# Designing an antibody Fv against cadherin-related family member 2

The target was a cadherin domain of human cadherin-related family member 2.

Target sequence: QNTAFSTSINETLPVGSVVFSVLAVDKDMGSAGMVVYSIEKVIPSTGDSEHLFRILANGSIVLNGSLSYNNKSAFYQLELKACDLGGMYHNTFTIQCSLPVFLSISVVDQPDLDPQF

Starting heavy and light variable domains, each numbered sequentially: VH: QVQLQQSGPRLVRPSQTLSLTCAISGDSISNTNVIWSWIRQSPSRGLEWLGRTFYRSQWYNDYAVSVKSRITVNPDTSRNQFTLQLNSVTPEDTALYYCARLAYIEEDEGQPAFDYWGQGTLVTVSS VL: QSALTQPASVSGSPGQSITISCTGTSSEMGFPLGGNWYQQHPDKAPKVLLYEVSRRPSGVSSRFSGSKSGNTASLTISGLQAEDQADYHCSSLDPPEGWVFGGGTKLTVL

The two are predicted to dock like this:
């Protein structure tokens, strides 16, 4: 369970907003150089899901497209990975990568609050 | 505004040491968010990464396997520069040598690349 | 020998689209660093053209695009112009070797 996390976001969250940060989760992985983060998989893989999220160089996951509880998905799971840019390990140049980390994202429905009457 | 200015001799005799300097302006060699590299280019081998130096609480160096026994890359913080020394050169070391910075292209963006390069120094190894 | 394979040359006429491929082993291209592309005009240093497979630095025309499928990264240049005539290099980080580059592709604009 230690490699799985969850969070909730409103469907109205603006594009560019930070959804979650893996920097605090993965601080102990290979520290000799720069760390490169990647989103390896997004579930569900339908529609534009593969482009909805982007991971930044600092480990922040940001929203890269609009959400819709009813018209897209109320749930996403991201498979995340981090690799260093190499360093000396056992006297050889080696790249170290994390085991996959999974992030579950629940999309909260935001009802329309137009005045009734 | 980052500029990398190279200097060093263009002709080196076999068995001697090739030495090049890369002076940095618009950035610090001690910048903890970048990596400083040497890359060379020849018609037969294309672009070939040679090694790097970088600061992360202390100085680190890593070298390509093909040259590891002969290469040294040294930072010089007082002059804001770094050097390449390649010992025991042969005509196979004739190439256009570049220094380059590895950095993230946009703040908060994706993956790093070599974003600034020196002007290049053609070094001929010949008797 | 180059770790990444590119065609030695490619040509096209102004206004056409061309694609340059860059293929490695799964060790070379399966690494999560996505392919980078560098453009090099004669007597100039390389310049980053694309990073993270498909992202363009500020100032790079949207005519340049990139993709990656399996172990092959692709650079596509649409609306070919005379100033696109240059050498194009792909690169990746290959754990046993460090940074690796393709052999380069000379683009000739007819």
């Amino acid at each position: 369970q230690n490699t799985a996390f969850s969070t909730s976001i409103n469907e109205t969250l603006p594009v560019g907003s930070v959804v979650f940060s893996v920097l605090a989760v993965d601080k102990d992985m290979g520290s000799a150089g720069m760390v490169v983060y990647s989103i390896e998989k997004v579930i569900p893989s339908t529609g534009d899901s593969e482009h909805l999220f982007r991971i930044l160089a600092n480990g922040s996951i940001v929203l890269n497209g609009s959400l819709s509880y009813n018209n897209k998905s109320a749930f996403y799971q991201l498979e995340l990975k981090a690799c260093d840019l190499g360093g000396m390990y056992h006297n050889t140049f080696t790249i170290q990568c994390s085991l996959p980390v999974f992030l579950s994202i629940s999309v909260v429905d935001q009802p329309d609050l137009d005045p009734q009457f | 505004q980052v500029q990398l200015q190279q200097s060093g001799p263009r002709l080196v005799r076999p068995s001697q040491t090739l030495s090049l300097t890369c002076a940095i302006s618009g950035d610090s060699i001690s910048n903890t968010n970048v990596i400083w590299s040497w890359i060379r280019q020849s018609p037969s081998r294309g672009l070939e990464w040679l090694g790097r130096t970088f600061y992360r609480s202390q100085w680190y160096n890593d070298y390509a396997v093909s040259v590891k026994s002969r290469i040294t890359v040294n930072p010089d913080t007082s002059r804001n520069q770094f050097t390449l020394q390649l010992n025991s050169v042969t005509p196979e070391d004739t190439a256009l040598y570049y220094c380059a910075r590895l950095a993230y292209i946009e703040e908060d963006e994706g993956q790093p690349a070599f974003d600034y390069w020196g002007q290049g120094t053609l070094v001929t190894v010949s008797s | 020998q180059s770790a990444l394979t590119q065609p030695a040359s490619v040509s096209g006429s102004p206004g056409q689209s061309i694609t340059i491929s860059c293929t490695g082993t799964s060790s070379e291209m399966g690494f999560p660093l996505g392919g980078n592309w560098y453009q090099q005009h004669p007597d100039k240093a390389p310049k980053v053209l694309l990073y993270e497979v498909s992202r363009r630095p500020s100032g790079v025309s949207s005519r340049f695009s990139g993709s990656k499928s399996g172990n092959t990264a692709s650079l596509t240049i649409s609306g070919l112009q005379a100033e696109d005539q240059a050498d194009y290099h792909c690169s990746s980080l290959d754990p046993p070797e460090g940074w690796v580059f393709g052999g380069g592709t000379k683009l000739t604009v007819l």

Every effect described here rests on a computed assessment of a predicted interface, so neither structures nor outcomes were measured.

## Light CDR3 and the surrounding loops

The first trial changed light Pro95 to Leu and was predicted to be neutral. Leucine frees the backbone from the proline ring and offers a larger nonpolar surface, but neither the starting design nor this variant could be placed reliably on the target, leaving no contacts to compare. The starting design remained the current lead.

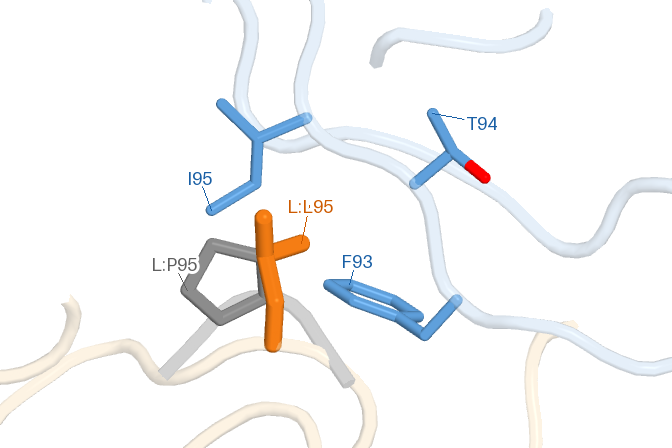
Light Pro95 to Leu is shown with the old side chain in gray, the new one in orange and target Phe93, Thr94 and Ile95 in blue. The close-ups each come from a single predicted structure, whose polar contacts are dashed; the text follows the consensus of the predictions, so the two can differ.

The second trial combined heavy Phe54 to Tyr, light Leu33 to Pro and light Pro95 to Leu. The prediction was again neutral. Adding a hydroxyl to heavy CDR2 and exchanging leucine and proline in the light loops still left the binding mode unresolved, and none of the changes was kept.

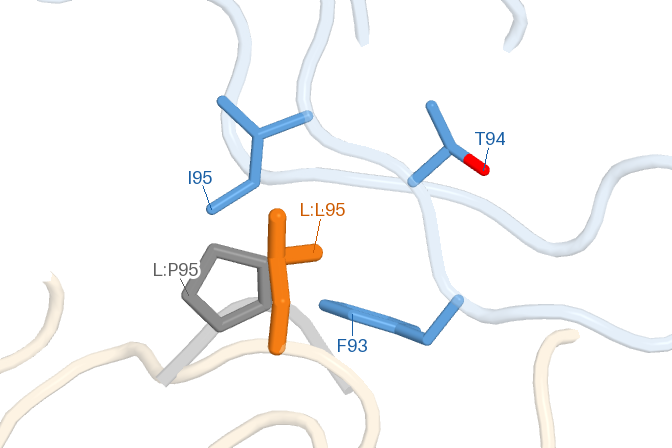
Light Pro95 to Leu in the second trial is drawn with target Phe93, Thr94 and Ile95.

Heavy Tyr104 to Ile, light Phe31 to Tyr and light Pro95 to Phe came next, and together they were predicted to be neutral. Redistributing aromatic side chains among these loops produced no dependable placement either, so the starting design stayed.

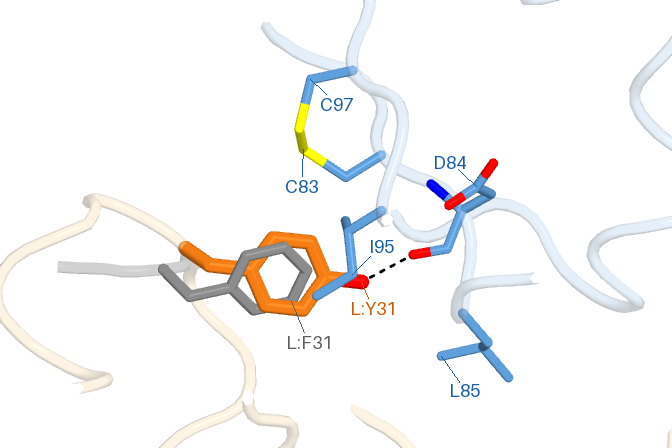
Light Phe31 to Tyr appears with target Cys83, Asp84, Leu85, Ile95 and Cys97.

The fourth trial changed light Phe31 to Leu, light Pro95 to Leu and light Trp99 to Phe, a combination predicted to be beneficial. An interface could now be described. In CDR3, light Leu95 rested against target Thr94 and Ile95, a natural pairing of branched side chains. Light Leu31, in CDR1, only grazed target Ile95, and light Phe99 made no consistent contact with the target.

Light Leu95 had been neutral alone, so the gain presumably required at least one of the smaller side chains at light 31 and 99, which may have let the loops settle against the target. All three changes entered the current lead.

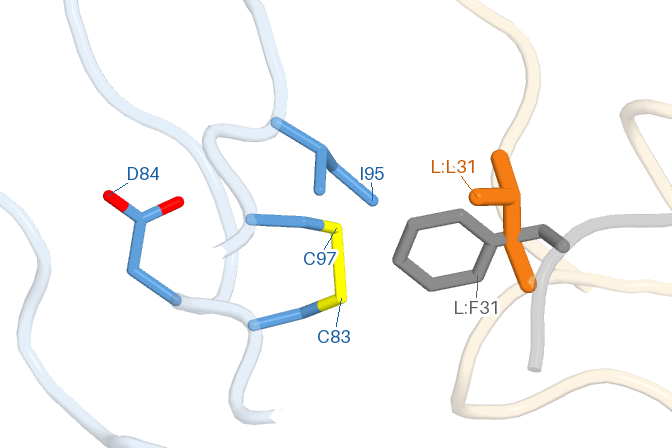
Light Phe31 to Leu is shown with target Cys83, Asp84, Ile95 and Cys97.

## Heavy CDR2 and the target loop around Ser31

In the fifth trial, heavy Phe54 to Tyr, light Leu33 to Pro and light Pro96 to Lys were jointly predicted to be beneficial. Heavy Phe54 had lain against target Ser31, Ala32 and Gly33. Tyrosine kept the packing with Ser31 and Ala32 and added hydrogen bonds to Ser31 and the Ala32 backbone. A loop of such small residues leaves its backbone accessible, which suits a ring with a polar tip. Nearby, heavy Arg56 shifted its packing and backbone hydrogen bond from target Gly33 to Ala32.

Light Leu33 had contacted target Leu85, whereas the proline met target Ser38. Light 96 only brushed target Phe93, before and after. The new hydrogen bonds offered a plausible explanation, but the credit could not be divided, and all three changes were carried forward. Two of them had been part of the neutral second trial, a hint that their value depended on the surrounding sequence.

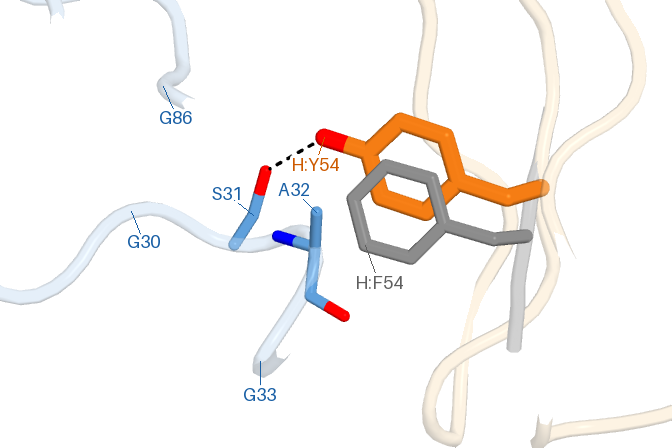
Heavy Phe54 to Tyr is drawn with target Gly30, Ser31, Ala32, Gly33 and Gly86.

## Heavy CDR3 and light CDR1 along the target's strands

The sixth trial, heavy Glu109 to Val, was predicted to be deleterious. This CDR3 glutamate had made glancing contact with target Arg54 and Ala57, and valine retained only the touch on Ala57. Elsewhere, heavy Tyr54 lost its bond to the target Ala32 backbone, and heavy Asp62 left target Gly87 and Met88. Removing a negative charge near an arginine may have been costly, or the branched valine may have altered the loop's shape.

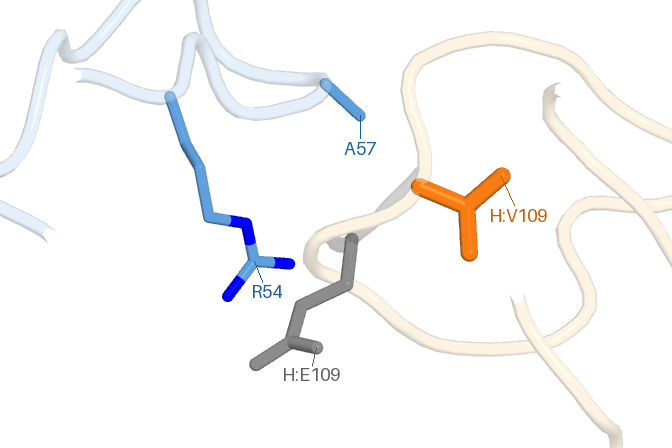
Heavy Glu109 to Val appears with target Arg54 and Ala57.

The seventh trial changed heavy Tyr54 to Phe, heavy Glu109 to Lys and light Leu31 to Phe, and the predicted effect was deleterious. Without its hydroxyl, heavy 54 lost its hydrogen bonds and lay only against target Ala32. Heavy Lys109 leaned on target Leu56 instead of skimming Arg54 and Ala57. Light Phe31 covered target Val36, Cys83 and Cys97, where leucine had merely grazed Lys81.

Neither this added packing nor a new salt bridge from heavy Glu106 to target Arg54 rescued the design. The missing hydroxyl and the charge reversal were reasonable suspects, although no change was isolated. The current lead stood.

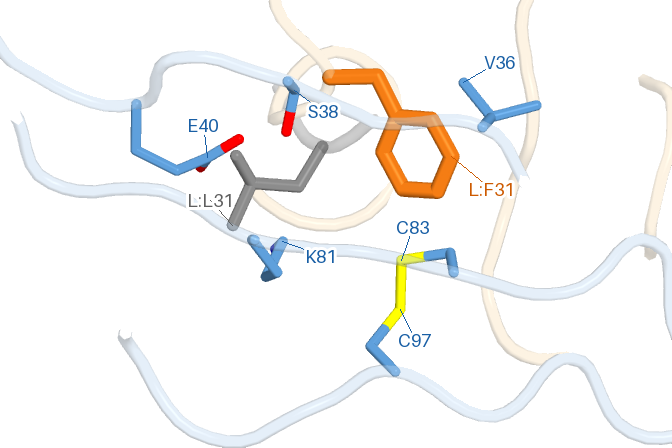
Light Leu31 to Phe is shown with target Val36, Ser38, Glu40, Lys81, Cys83 and Cys97.

Changing heavy Ile105 to Val in the eighth trial was predicted to be beneficial. Neither residue at this CDR3 position held a stable contact with the target. Light Pro33 gained packing against target Val36, while heavy Tyr54 lost its bond to the target Ala32 backbone. These contacts did not clearly explain the gain, which may have come indirectly through the loop's shape. Valine was kept.

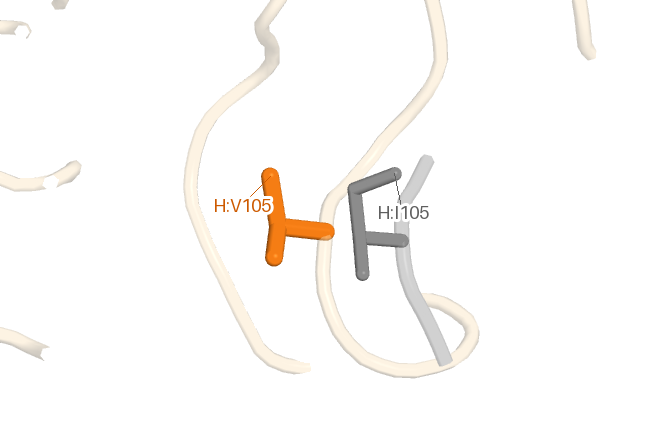
Heavy Ile105 to Val is shown with no target residue near enough to draw.

For the ninth trial, light Gly30 to Ile, the prediction was beneficial. Both residues sat at the fringe of the interface in CDR1, scarcely reaching target Glu40. The differences lay elsewhere: light Lys68, in the framework, formed a salt bridge with Glu40, and light Leu93 settled against target Cys83. Replacing a flexible glycine may have steadied the loop and positioned its neighbours. Isoleucine joined the current lead.

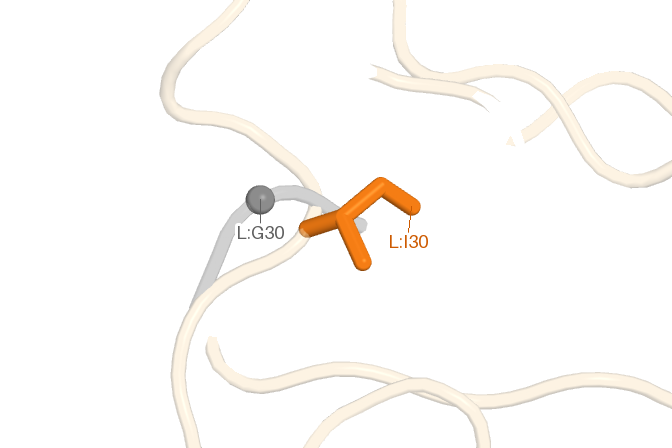
Light Gly30 to Ile appears without target residues, none being close enough to draw.

The tenth trial changed heavy Gly110 to Gln and was predicted to be strongly deleterious. The CDR3 glycine had lightly touched target Val36 and the stretch from Arg54 to Ala57. Glutamine pressed against target Ile55 and Leu56, but neighbouring heavy Gln111 lost its packing with target Val36 and its hydrogen bond to the Tyr37 backbone. Heavy Glu109 also replaced heavy Asp108 in the salt bridge to target Arg54.

Unlike the peripheral glycine at light 30, this one probably allowed a close approach that a long side chain disturbed. The change was discarded.

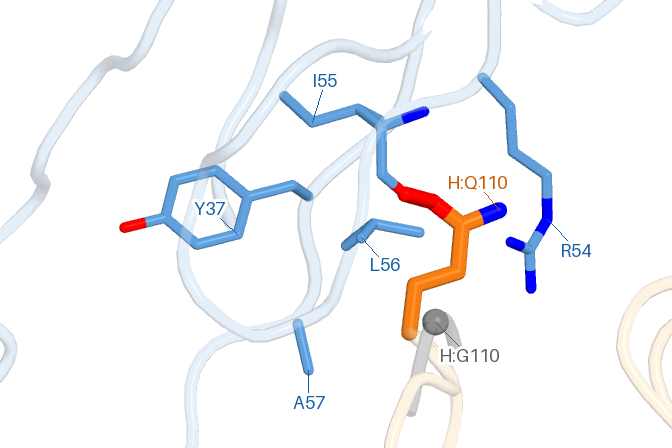
Heavy Gly110 to Gln is drawn with target Tyr37, Arg54, Ile55, Leu56 and Ala57.

## The light chain and the target's nonpolar patch

Light Leu95 to Trp, the eleventh trial, was predicted to be neutral. Leucine's packing against target Ile95 gave way to a hydrogen bond between the backbones of the same positions. Heavy Tyr54 regained its bond to target Ala32, but heavy Pro112 left target Met34 and Val36, and the light Lys68 salt bridge disappeared. Gains and losses apparently balanced, and leucine stayed.

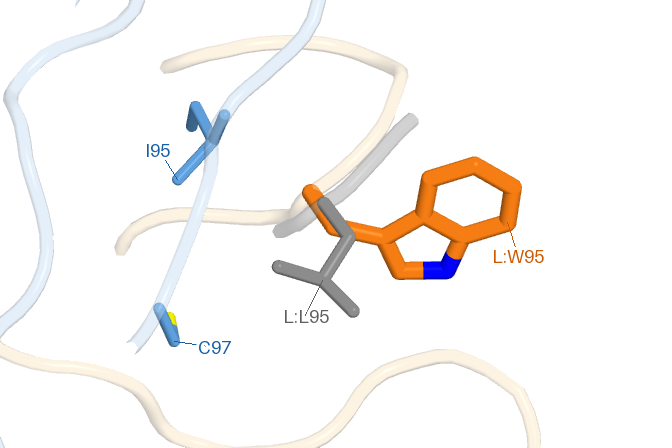
Light Leu95 to Trp is shown with target Ile95 and Cys97.

The twelfth trial changed light Pro33 to Leu, with a deleterious predicted effect. Proline had nestled against target Val36 and Leu85, whereas leucine contacted Val36, Ser38 and Cys83. Across the interface, heavy Tyr54 lost its hydrogen bond to target Ser31, and heavy Asp108 lost its salt bridge to target Arg54.

This reversal isolated one change from the fifth trial and supported keeping proline. Both side chains are nonpolar, so proline's advantage probably came from its compact shape or constrained backbone.

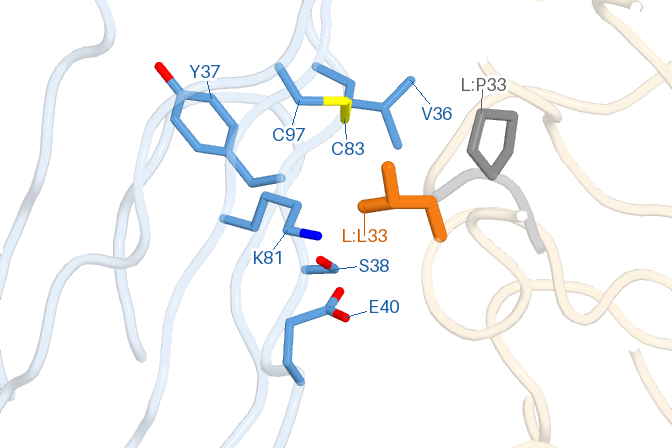
Light Pro33 to Leu appears with target Val36, Tyr37, Ser38, Glu40, Lys81, Cys83 and Cys97.

## The CDR2 loops

In the thirteenth trial, heavy Asn61 to Phe was predicted to be neutral. Either side chain only skimmed target Met88, so the aromatic ring seemingly found little to cover. Heavy Tyr54 recovered its bond to target Ala32, while heavy Pro112 and light Leu93 lost packing contacts. The current lead was unchanged.

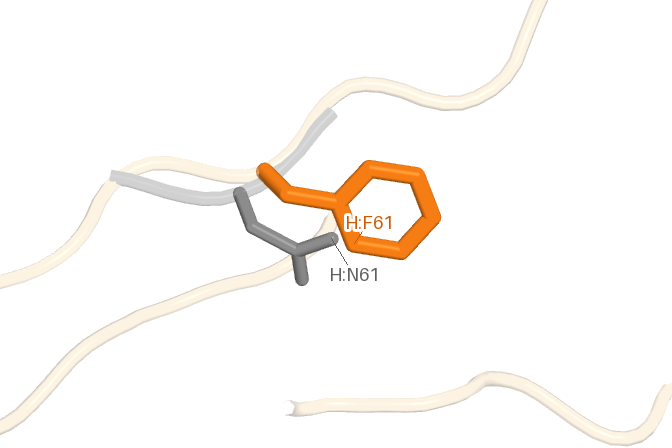
Heavy Asn61 to Phe is shown with no target residue within drawing distance.

The fourteenth trial, heavy Arg52 to His, was predicted to be strongly deleterious. Arginine had hydrogen-bonded to the backbones of target Leu85 and Gly86 while lying against Phe93. Histidine scarcely reached Leu85. Heavy Tyr54 also abandoned target Ser31 and Ala32 for Gly33 and Gly86. A short, mostly uncharged ring probably could not replace arginine's reach and hydrogen-bond donors, and arginine was retained.

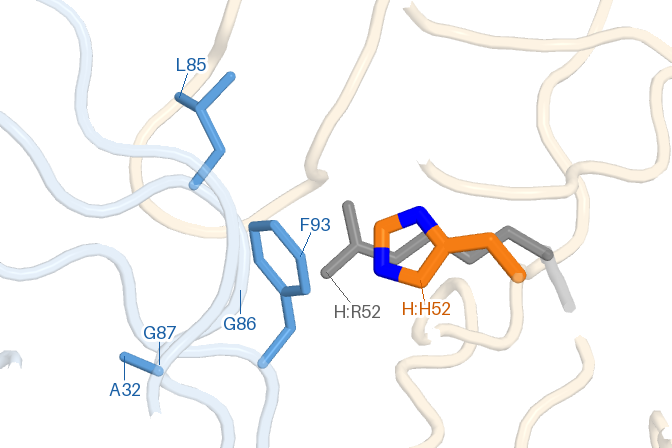
Heavy Arg52 to His is drawn with target Ala32, Leu85, Gly86, Gly87 and Phe93.

The fifteenth trial combined heavy Arg56 to Tyr, heavy Glu109 to Ser and light Arg55 to Thr. Together they were predicted to be deleterious. Heavy Tyr56 spread over target Gly30, Ala32 and Gly33 but lacked arginine's hydrogen bond to the Ala32 backbone. Heavy Ser109 preserved glutamate's backbone-to-backbone bond with target Ala57. Light Thr55 removed a positive charge beside target Arg54, but also gave up the packing against it.

Heavy Tyr54 lost its bond to target Ser31, and heavy Asp108 its salt bridge to Arg54. These polar losses may have outweighed any relief of repulsion, though no single change could be blamed. None was kept.

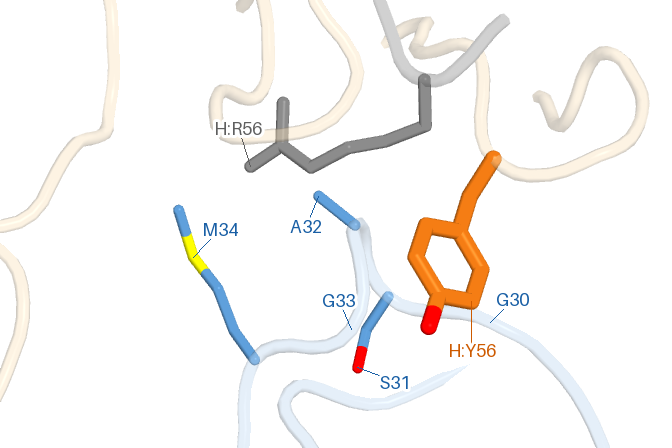
Heavy Arg56 to Tyr appears with target Gly30, Ser31, Ala32, Gly33 and Met34.

## The whole interface

The best design overall came from the ninth trial. It carried heavy Tyr54 and Val105 with light Ile30, Leu31, Pro33, Leu95, Lys96 and Phe99. It was predicted to be far better than the start, with moderate confidence in its modelled interface.

Final sequences: VH: QVQLQQSGPRLVRPSQTLSLTCAISGDSISNTNVIWSWIRQSPSRGLEWLGRTYYRSQWYNDYAVSVKSRITVNPDTSRNQFTLQLNSVTPEDTALYYCARLAYVEEDEGQPAFDYWGQGTLVTVSS VL: QSALTQPASVSGSPGQSITISCTGTSSEMILPPGGNWYQQHPDKAPKVLLYEVSRRPSGVSSRFSGSKSGNTASLTISGLQAEDQADYHCSSLDLKEGFVFGGGTKLTVL

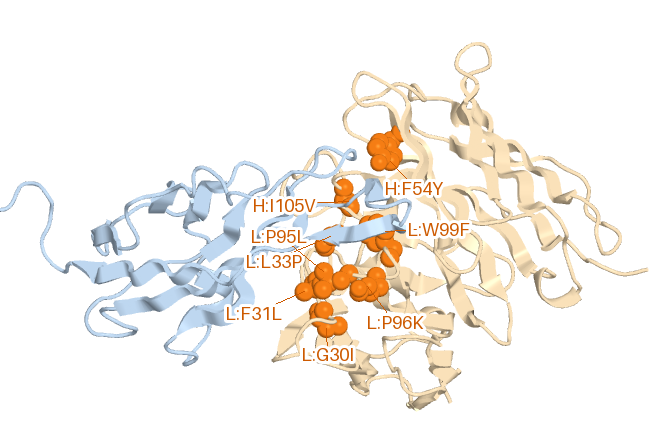
The final complex is shown with the target in pale blue, the binder in pale orange and the side chains that differ from the start as orange spheres.

Against the target's loops, the predictions favored hydrogen-bond donors with reach: heavy Arg52 for the backbone of target Leu85 and Gly86 and, on the weaker evidence of combined changes, heavy Tyr54 and Arg56 for target Ser31 and Ala32. In heavy CDR3, they favored glycine at 110, acidic residues at 108 and 109 near target Arg54, and an arrangement that kept heavy Gln111 against target Val36 and Tyr37.

Over target Val36, Cys83, Leu85, Ile95 and Cys97, they favored nonpolar light-chain residues, most clearly Pro33, accompanied by leucines at 31, 93 and 95, with tryptophan tolerated at 95. Heavy Val105 and light Ile30 were preferred despite little or no direct contact. The predictions argued most strongly against histidine at heavy 52 and a long side chain at heavy 110, and more broadly against gaining local packing at the expense of established hydrogen bonds and salt bridges.